User: What are we working with?

Advisor: The target is a DUF4157 domain-containing protein from Candidatus Jorgensenbacteria, and the binder is a nanobody.
Target sequence: MGSRNMKKIAFVLNLPWSLAGLFYSLLMLPRNIKTDKLQFVMVLRVRRLWINEVVLRRRVRGFTLGNTILLSDVADNNTYDHEIVHVRQFMKEPFIFPLFYCFEFIKHGYQNSKYEKEAYQRTNE
Starting nanobody sequence: DVQLVESGGGVVQPGGSLRLSCVASGYTSSPDYFGWYRQAPGKEREKVAHIGPSGLTLYADSAKGRFTISRDESKNTVYLQMNSLRPEDTAAYYCRALDLLYYANYWGQGTLVTVSS

In silico complex, binder last:
Amino acid sequence: MGSRNMKKIAFVLNLPWSLAGLFYSLLMLPRNIKTDKLQFVMVLRVRRLWINEVVLRRRVRGFTLGNTILLSDVADNNTYDHEIVHVRQFMKEPFIFPLFYCFEFIKHGYQNSKYEKEAYQRTNE
Amino acid sequence: DVQLVESGGGVVQPGGSLRLSCVASGYTSSPDYFGWYRQAPGKEREKVAHIGPSGLTLYADSAKGRFTISRDESKNTVYLQMNSLRPEDTAAYYCRALDLLYYANYWGQGTLVTVSS
């Protein structure tokens, strides 16, 4: 049951979020778009994630929405690997993951979010 | 179901080189991480190297500068190029694959590397 077909279903169920990510990137002038069908991701490179940086009042190198990853010009391979963890989290709870993320953020904040802790841990393993 | 098959082990003289291969078979998508571990007789299994989704690599201190991990995503294959081999590199070498979506760890059965005169 851990087949490629199950990953395809999760990808399709996440399409509304993935397309929202694509359109969101258009506000920040994407420079490059790349798909990786084996990883089930679409990657858009933008010069700067300026909307995220204004909202969060800090530097932001990567952002994930559904199966779409946005990377700034200063993002590195460590940033990409971090965002891949978020794509997998989205795929575990297709379509509804943002609700789970929001509840976790409300209860524990960004620093103590189990989803952010997992992303940092896996990137350093 | 994913299966890992290692190859490339053997007997080599100190200073020699070997290239280990690990082929992941099955109809799963590409695993997120591949790694190489080794276990010498009477010792605990230790990480040698791993490679992530971006191609980012990490090496144990004992392997830095001598070993290189790489992957070919089109073939679901990971390699370990081992150069400047030493007798202390003698061990069974195991391939590991990690699929983050299912928290599935897959291990190969190992390939023996012997470095001796």
Residues are numbered sequentially along each chain shown, not by an antibody scheme. Everything discussed here, complexes and rankings alike, is computed from models; none of it is measured.

User: Where does the nanobody sit?

Advisor: Mostly on target helices, on a surface rich in positive charge: K7, R88, K92 and R122. In the starting model, binder D99 forms a salt bridge with target K7, and binder D32 forms one with target R88. Binder L100 and L101, in CDR3, pack among these residues. In CDR2, binder S54 hydrogen-bonds around target N77 and D81, while binder P53 packs on target D81 and I84. Each variant is built on the current lead, and its mutations are kept only if it ranks better.

User: Start with Y27H in CDR1 and L101F in CDR3. What happens?

Advisor: This variant ranks better, so both mutations carry forward. Binder L101 packs on target K7, M91 and K92; F101 keeps those contacts and adds M6. The larger aromatic side chain probably covers more of this patch. H27 only grazes target S3 and R4, where Y27 has no steady contact. The two mutations aren't separated, so F101 can't take all the credit.

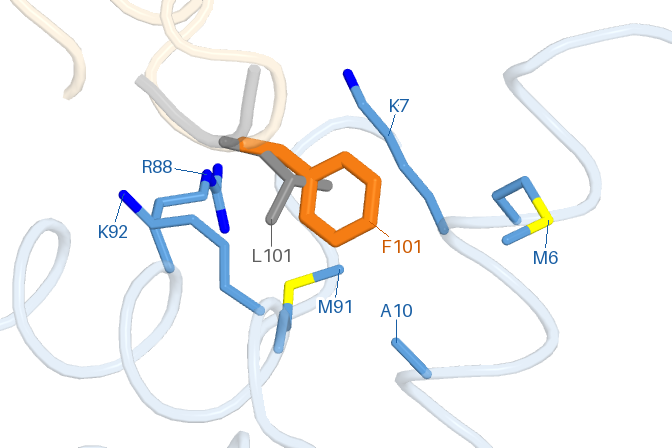
L101F in the nanobody, with the old side chain in gray, the new one in orange and target residues M6, K7, M91 and K92 among those in blue. Here and below, any dashes link polar atoms that lie close in one sampled model; the description keeps to bonds found in a majority of the models.

User: On that lead, how about Y33N in CDR1 with D99E in CDR3? The second keeps the charge.

Advisor: It ranks far worse, and the lead stays put. Binder Y33 hydrogen-bonds to the backbone of target R122, and D99 holds the salt bridge to target K7. The model finds no reliable placement for the variant, so its new contacts can't be read. One possible reason is that E99, though still negative, is longer than the aspartate it replaces. Which mutation does the damage is unresolved.

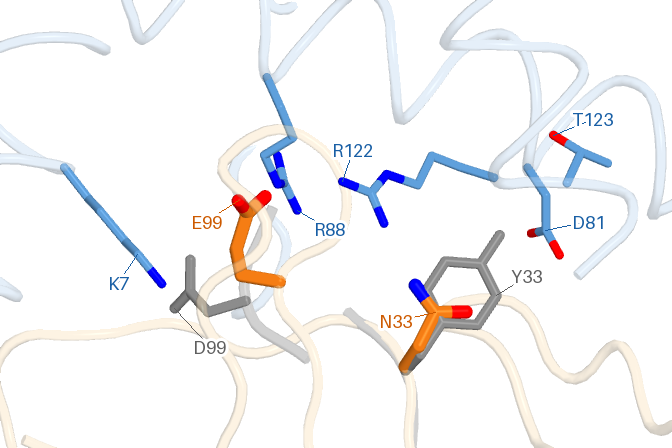
Y33N and D99E laid onto the earlier design's pose, near target K7, R88 and R122.

User: Can CDR2 take more bulk, with P53F and S54Y?

Advisor: This pair ranks far worse and is dropped. In the current lead, binder P53 packs on target D81 and I84, and its backbone hydrogen-bonds to target Q39. S54 packs on target N77 and Y80 and hydrogen-bonds to D81 and to the backbone of N77. With both mutations the modelled pose is no longer dependable. Two large aromatics may simply be too big for a spot filled by small side chains.

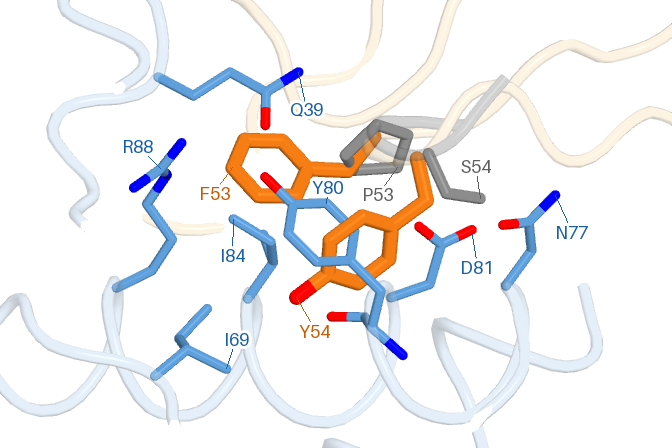
P53F and S54Y laid onto the earlier design's pose, near target Q39, N77, Y80, D81 and I84.

User: What if both acidic residues go, with D32S in CDR1 and D99Y in CDR3?

Advisor: The variant is predicted to bind far more weakly, so the lead is unchanged. D32 pairs with target R88, and D99 with target K7. Neither serine nor tyrosine carries a negative charge, so the loss of both salt bridges is the likely reason. Without a trustworthy pose, the share owed to each mutation remains unknown.

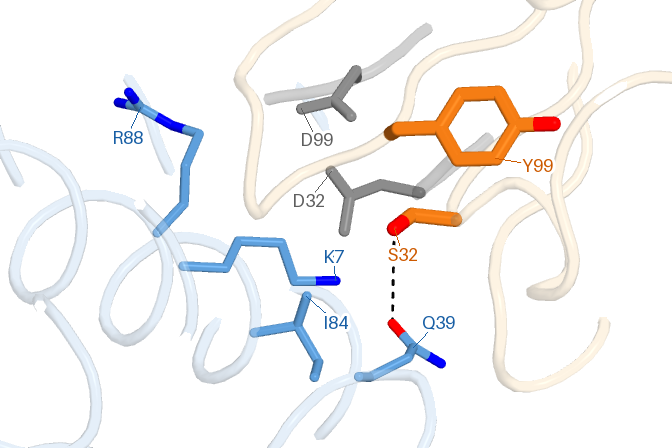
D32S and D99Y in the nanobody, near target K7 and R88.

User: Now CDR3 again: F101L, returning that position to leucine, plus Y102D.

Advisor: It ranks worse. Binder F101 packs on target M6, K7, M91 and K92; L101 loses M6 and K92 and picks up R88. Y102 packs on target S3 and K7 and hydrogen-bonds to the backbone of S3, whereas D102 makes no steady contact. The smaller side chains probably leave less packing here, but the two mutations share the blame.

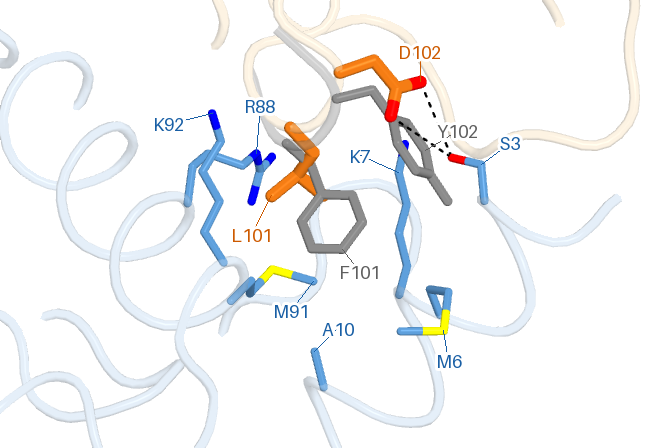
F101L and Y102D in the nanobody, near target S3, M6, K7, M91 and K92.

User: Would other hydrophobics do, with H27F in CDR1 and F101I in CDR3?

Advisor: This one also ranks worse, leaving the lead in place. I101 still packs on target K7, M91 and K92 and gains R88, but misses M6. F27 loses the light touch that H27 has on target S3 and R4. Isoleucine is hydrophobic but lacks phenylalanine's ring, which may be why it falls short. The swap at position 27 could contribute too.

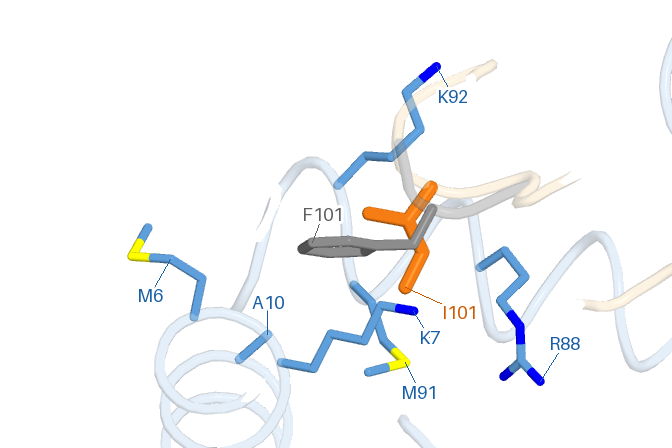
F101I in the nanobody, near target M6, K7, R88, M91 and K92.

User: And F101L with a neutral polar residue next door, Y102Q?

Advisor: The prediction is far weaker binding. L101 gives up target M6 for R88, and Q102 has no steady contact in place of Y102's packing on target S3 and K7. The binder's D99 also loses its salt bridge with target K7. New contacts appear, including a salt bridge from binder R96 to target E125, but they evidently don't compensate. Losing the charge pair with K7 is a plausible reason for the size of the drop.

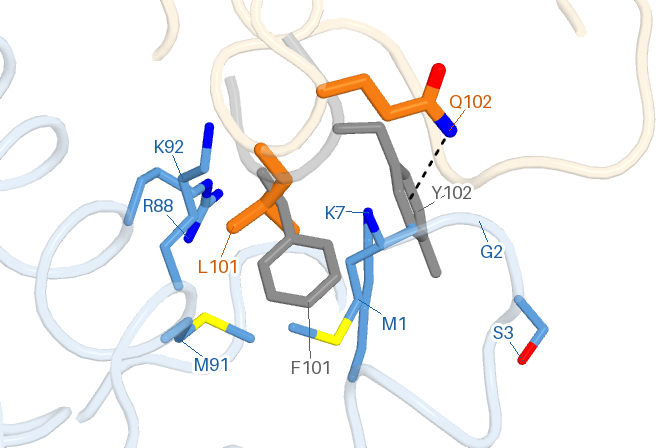
F101L and Y102Q in the nanobody, near target S3, K7, R88, M91 and K92.

User: Let's try P53W in CDR2, together with D99E.

Advisor: It ranks far worse, and the lead doesn't change. P53 offers compact packing on target D81 and I84, while D99 pairs with target K7. The model gives no pose firm enough to show what W53 or E99 would do. Tryptophan's bulk is one suspect and the longer acid another; this variant can't tell them apart.

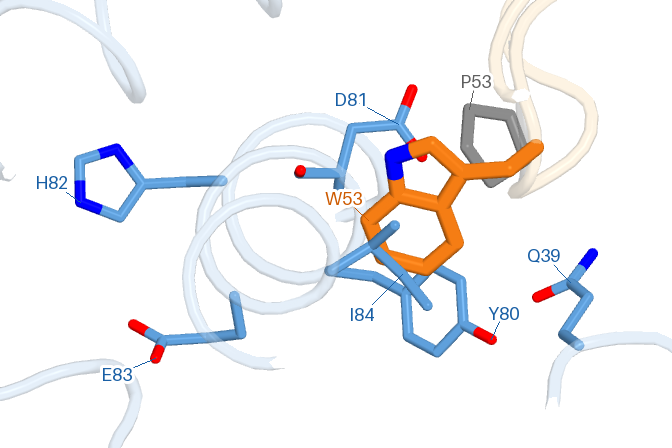
P53W laid onto the earlier design's pose, near target Q39, Y80, D81 and I84.

User: What about a gentler pair, T28S in CDR1 and F101L?

Advisor: Binding is predicted to weaken. Residue 28 makes only slight contact either way: T28 with target K7, S28 with target S3. L101 again trades target M6 for R88. Elsewhere, binder P53 and E73 lose hydrogen bonds to target Q39, and Y102 loses its bond to the backbone of S3. Since T28S changes so little, the smaller residue at 101 is the likelier cause, though that isn't proven.

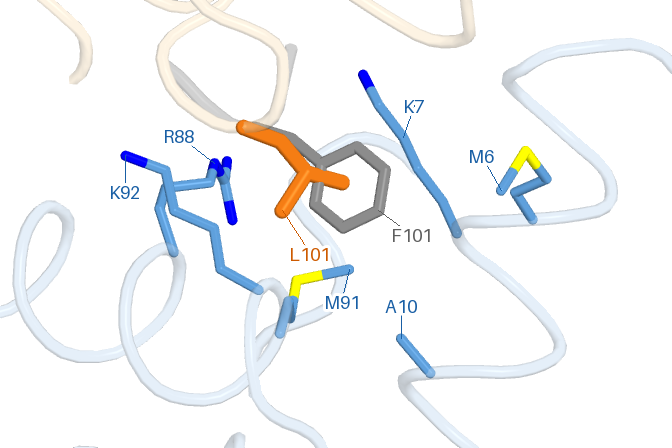
F101L in the nanobody, near target M6, K7, R88, M91 and K92.

User: Does S54Y fare differently without a change at P53? Pair it with L98M in CDR3.

Advisor: No, this variant ranks far worse too. S54 packs on target N77 and Y80 and hydrogen-bonds to D81 and the N77 backbone. L98 merely grazes target R122. The variant's pose is too uncertain to read. Tyrosine's size at 54 is again the natural suspicion, with L98M as an unseparated partner.

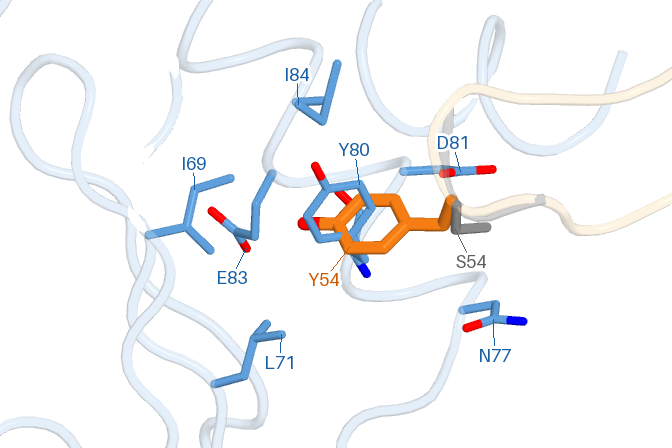
S54Y laid onto the earlier design's pose, near target N77, Y80, D81 and I84.

User: Try H27Y, which restores the starting residue, with Y102G in CDR3.

Advisor: It is predicted to bind far more weakly, so H27 and Y102 remain. H27 has only a faint contact with target S3 and R4, while Y102 packs on target S3 and K7 and bonds to the S3 backbone. No reliable pose emerges for the variant. Glycine has no side chain to replace tyrosine's contacts, which makes Y102G the likelier culprit, but not a proven one.

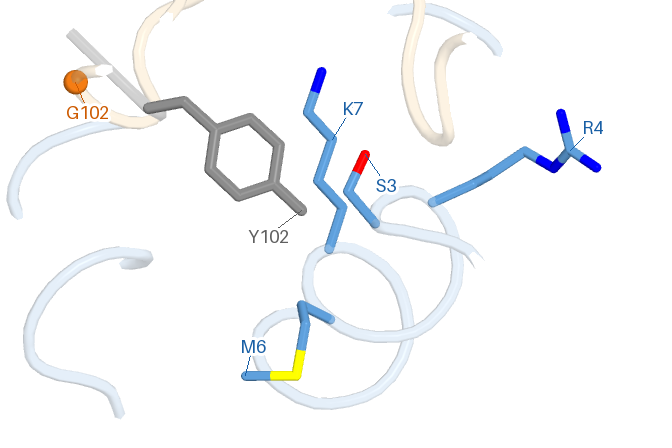
Y102G laid onto the earlier design's pose, near target S3, R4, M6 and K7.

User: Could two leucines work side by side, F101L and Y102L?

Advisor: That variant ranks worse. L101 keeps target K7, M91 and K92 but loses M6. L102 packs on M6 instead, yet gives up Y102's contacts with target S3 and K7. Leucine can't make the hydrogen bond that tyrosine's side chain makes, and the new packing seems not to make up the difference.

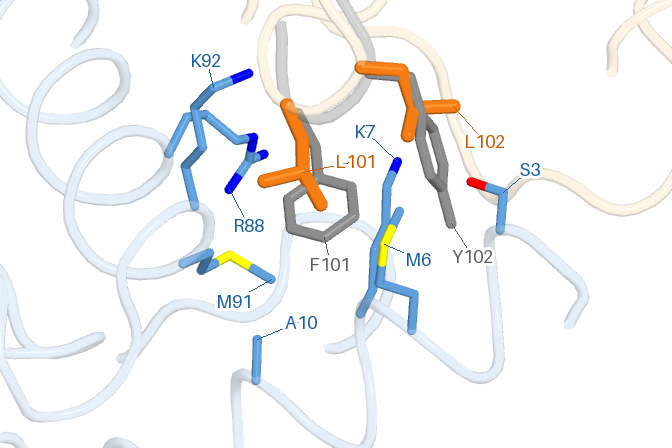
F101L and Y102L in the nanobody, near target S3, M6, K7, M91 and K92.

User: Next, T28D in CDR1 and L98T in CDR3.

Advisor: This variant ranks better and becomes the current lead. D28 lightly touches target S3, R4 and K7, where T28 reached only K7. A negative charge near R4 and K7 suits their positive charge, a reasonable but partial explanation. T98 still only grazes target R122, and binder H50 and E73 each lose a hydrogen bond, so the contacts don't fully account for the gain.

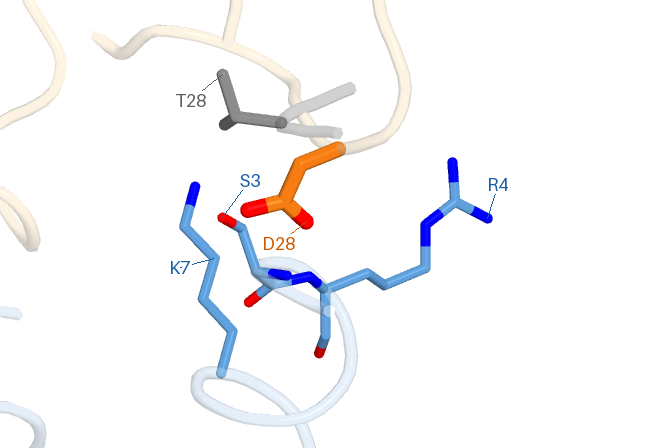
T28D in the nanobody, near target S3, R4 and K7.

User: With D28 and T98 in the lead, what do D28T and F101L do?

Advisor: They make it rank far worse, so D28 and F101 stay. T28 touches only target S3, lightly. L101 loses target M6 and the backbone hydrogen bond that F101 makes to K92, though it gains R88. Losing a negative charge beside basic residues and an aromatic ring from the M6 patch could both matter.

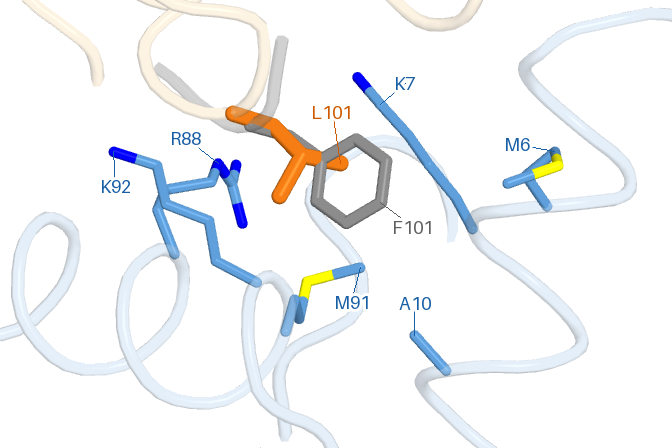
F101L in the nanobody, near target M6, K7, R88, M91 and K92.

User: What about G52R in CDR2 and Y103D in CDR3?

Advisor: Together they rank better, and both join the lead. G52 barely meets target D81; R52 packs on it and hydrogen-bonds to target N78 and the backbone of T123. Y103 packs on target K92 and E118 and hydrogen-bonds to E118. D103 instead forms a salt bridge with K92, at the price of sitting near the like-charged E118. The long, positive arginine probably helps beside D81, but the variant doesn't isolate either mutation.

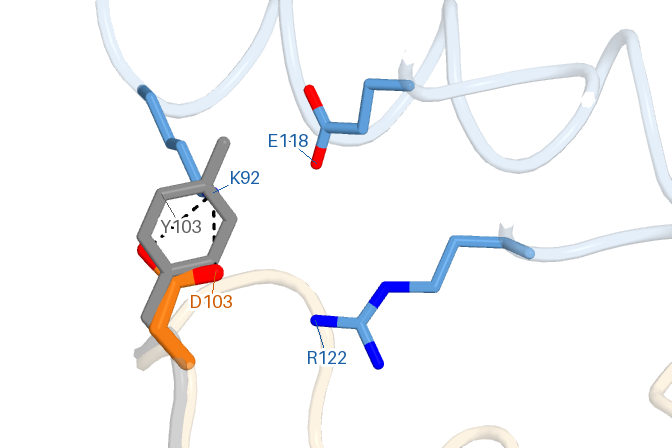
Y103D in the nanobody, near target K92, E118 and R122.

User: Can the acid move along CDR3, with D99W and F101D?

Advisor: The swap ranks worse. D101 does form a salt bridge with target K7 and packs on R88, but F101's packing on M6, M91 and K92 disappears. W99 only brushes K7. So the charge pairing survives from a new position, while the hydrophobic contact does not, which may explain the loss.

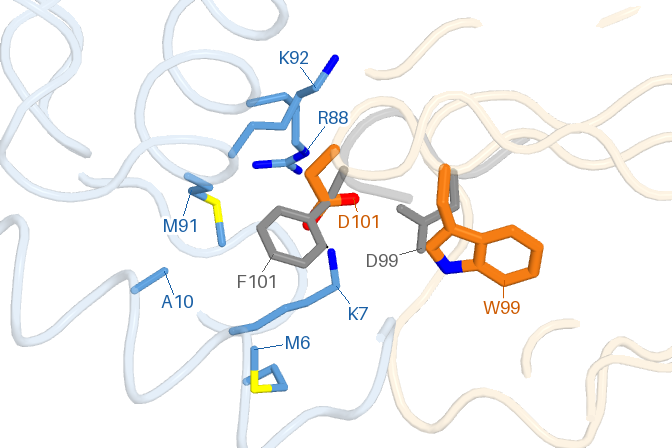
D99W and F101D in the nanobody, near target M6, K7, R88, M91 and K92.

User: And L58N in CDR2 with Y102L in CDR3, keeping F101?

Advisor: It ranks about the same, so the lead is retained. N58 lightly touches target E125, where L58 has no steady contact. L102 packs on target S3 but loses Y102's hydrogen bond to the S3 backbone and its packing on K7. The contacts don't explain why these losses cost so little. At least in this pairing, leucine at 102 appears tolerable.

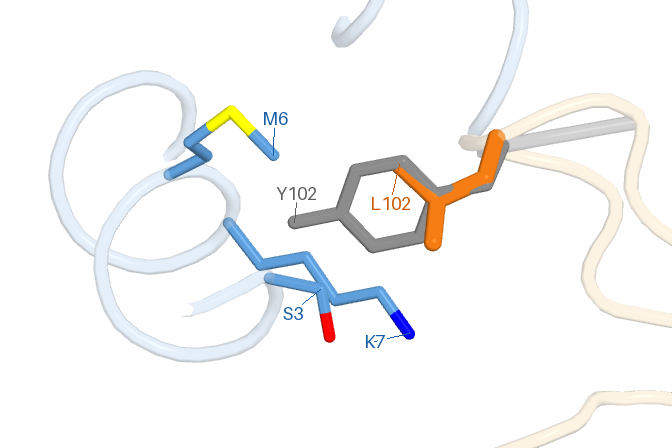
Y102L in the nanobody, near target S3, M6 and K7.

User: So which design is best overall?

Advisor: The lead carrying Y27H, T28D, G52R, L98T, L101F and Y103D, which is predicted to bind far more tightly than the starting nanobody.
Best design sequence: DVQLVESGGGVVQPGGSLRLSCVASGHDSSPDYFGWYRQAPGKEREKVAHIRPSGLTLYADSAKGRFTISRDESKNTVYLQMNSLRPEDTAAYYCRATDLFYDANYWGQGTLVTVSS

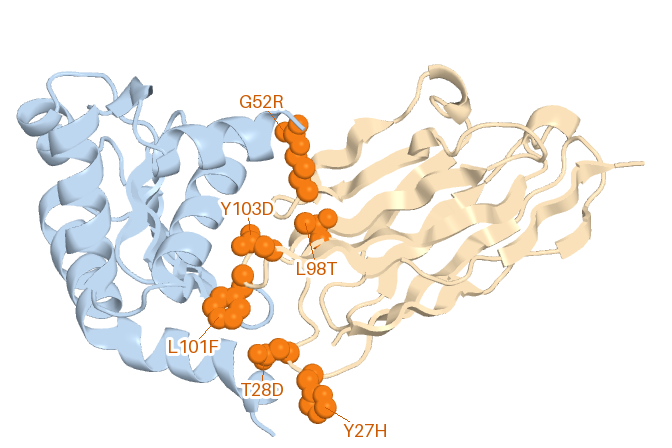
The whole final complex, with the target in pale blue, the nanobody in pale orange and the side chains that differ from the start as orange spheres.

User: What does this target want from a binder?

Advisor: The predictions favor acids facing its basic residues: binder D32 toward target R88, D99 toward K7, and D103 toward K92. D28, near R4 and K7, fits the same pattern. Glutamate, tyrosine and tryptophan at 99 all appear in losing variants, though always beside another mutation.

At 101, they favor phenylalanine on the patch formed by target M6, K7, M91 and K92. Leucine, isoleucine and aspartate all lose the M6 contact and rank lower, again never tested alone. Next to it, Y102 is useful but not clearly essential: the aspartate, glutamine and glycine variants fall, while leucine holds level when F101 is kept.

In CDR2, small residues are favored at P53 and S54, since every variant with a large aromatic there ranks far worse. R52 is a promising way to reach target N78, D81 and T123, though it arrived with Y103D. Y33, which bonds to the R122 backbone, is best left alone until N33 is tested by itself. The things to avoid are bulk at 53 and 54, lost acids opposite the basic residues, and a shrunken side chain at 101.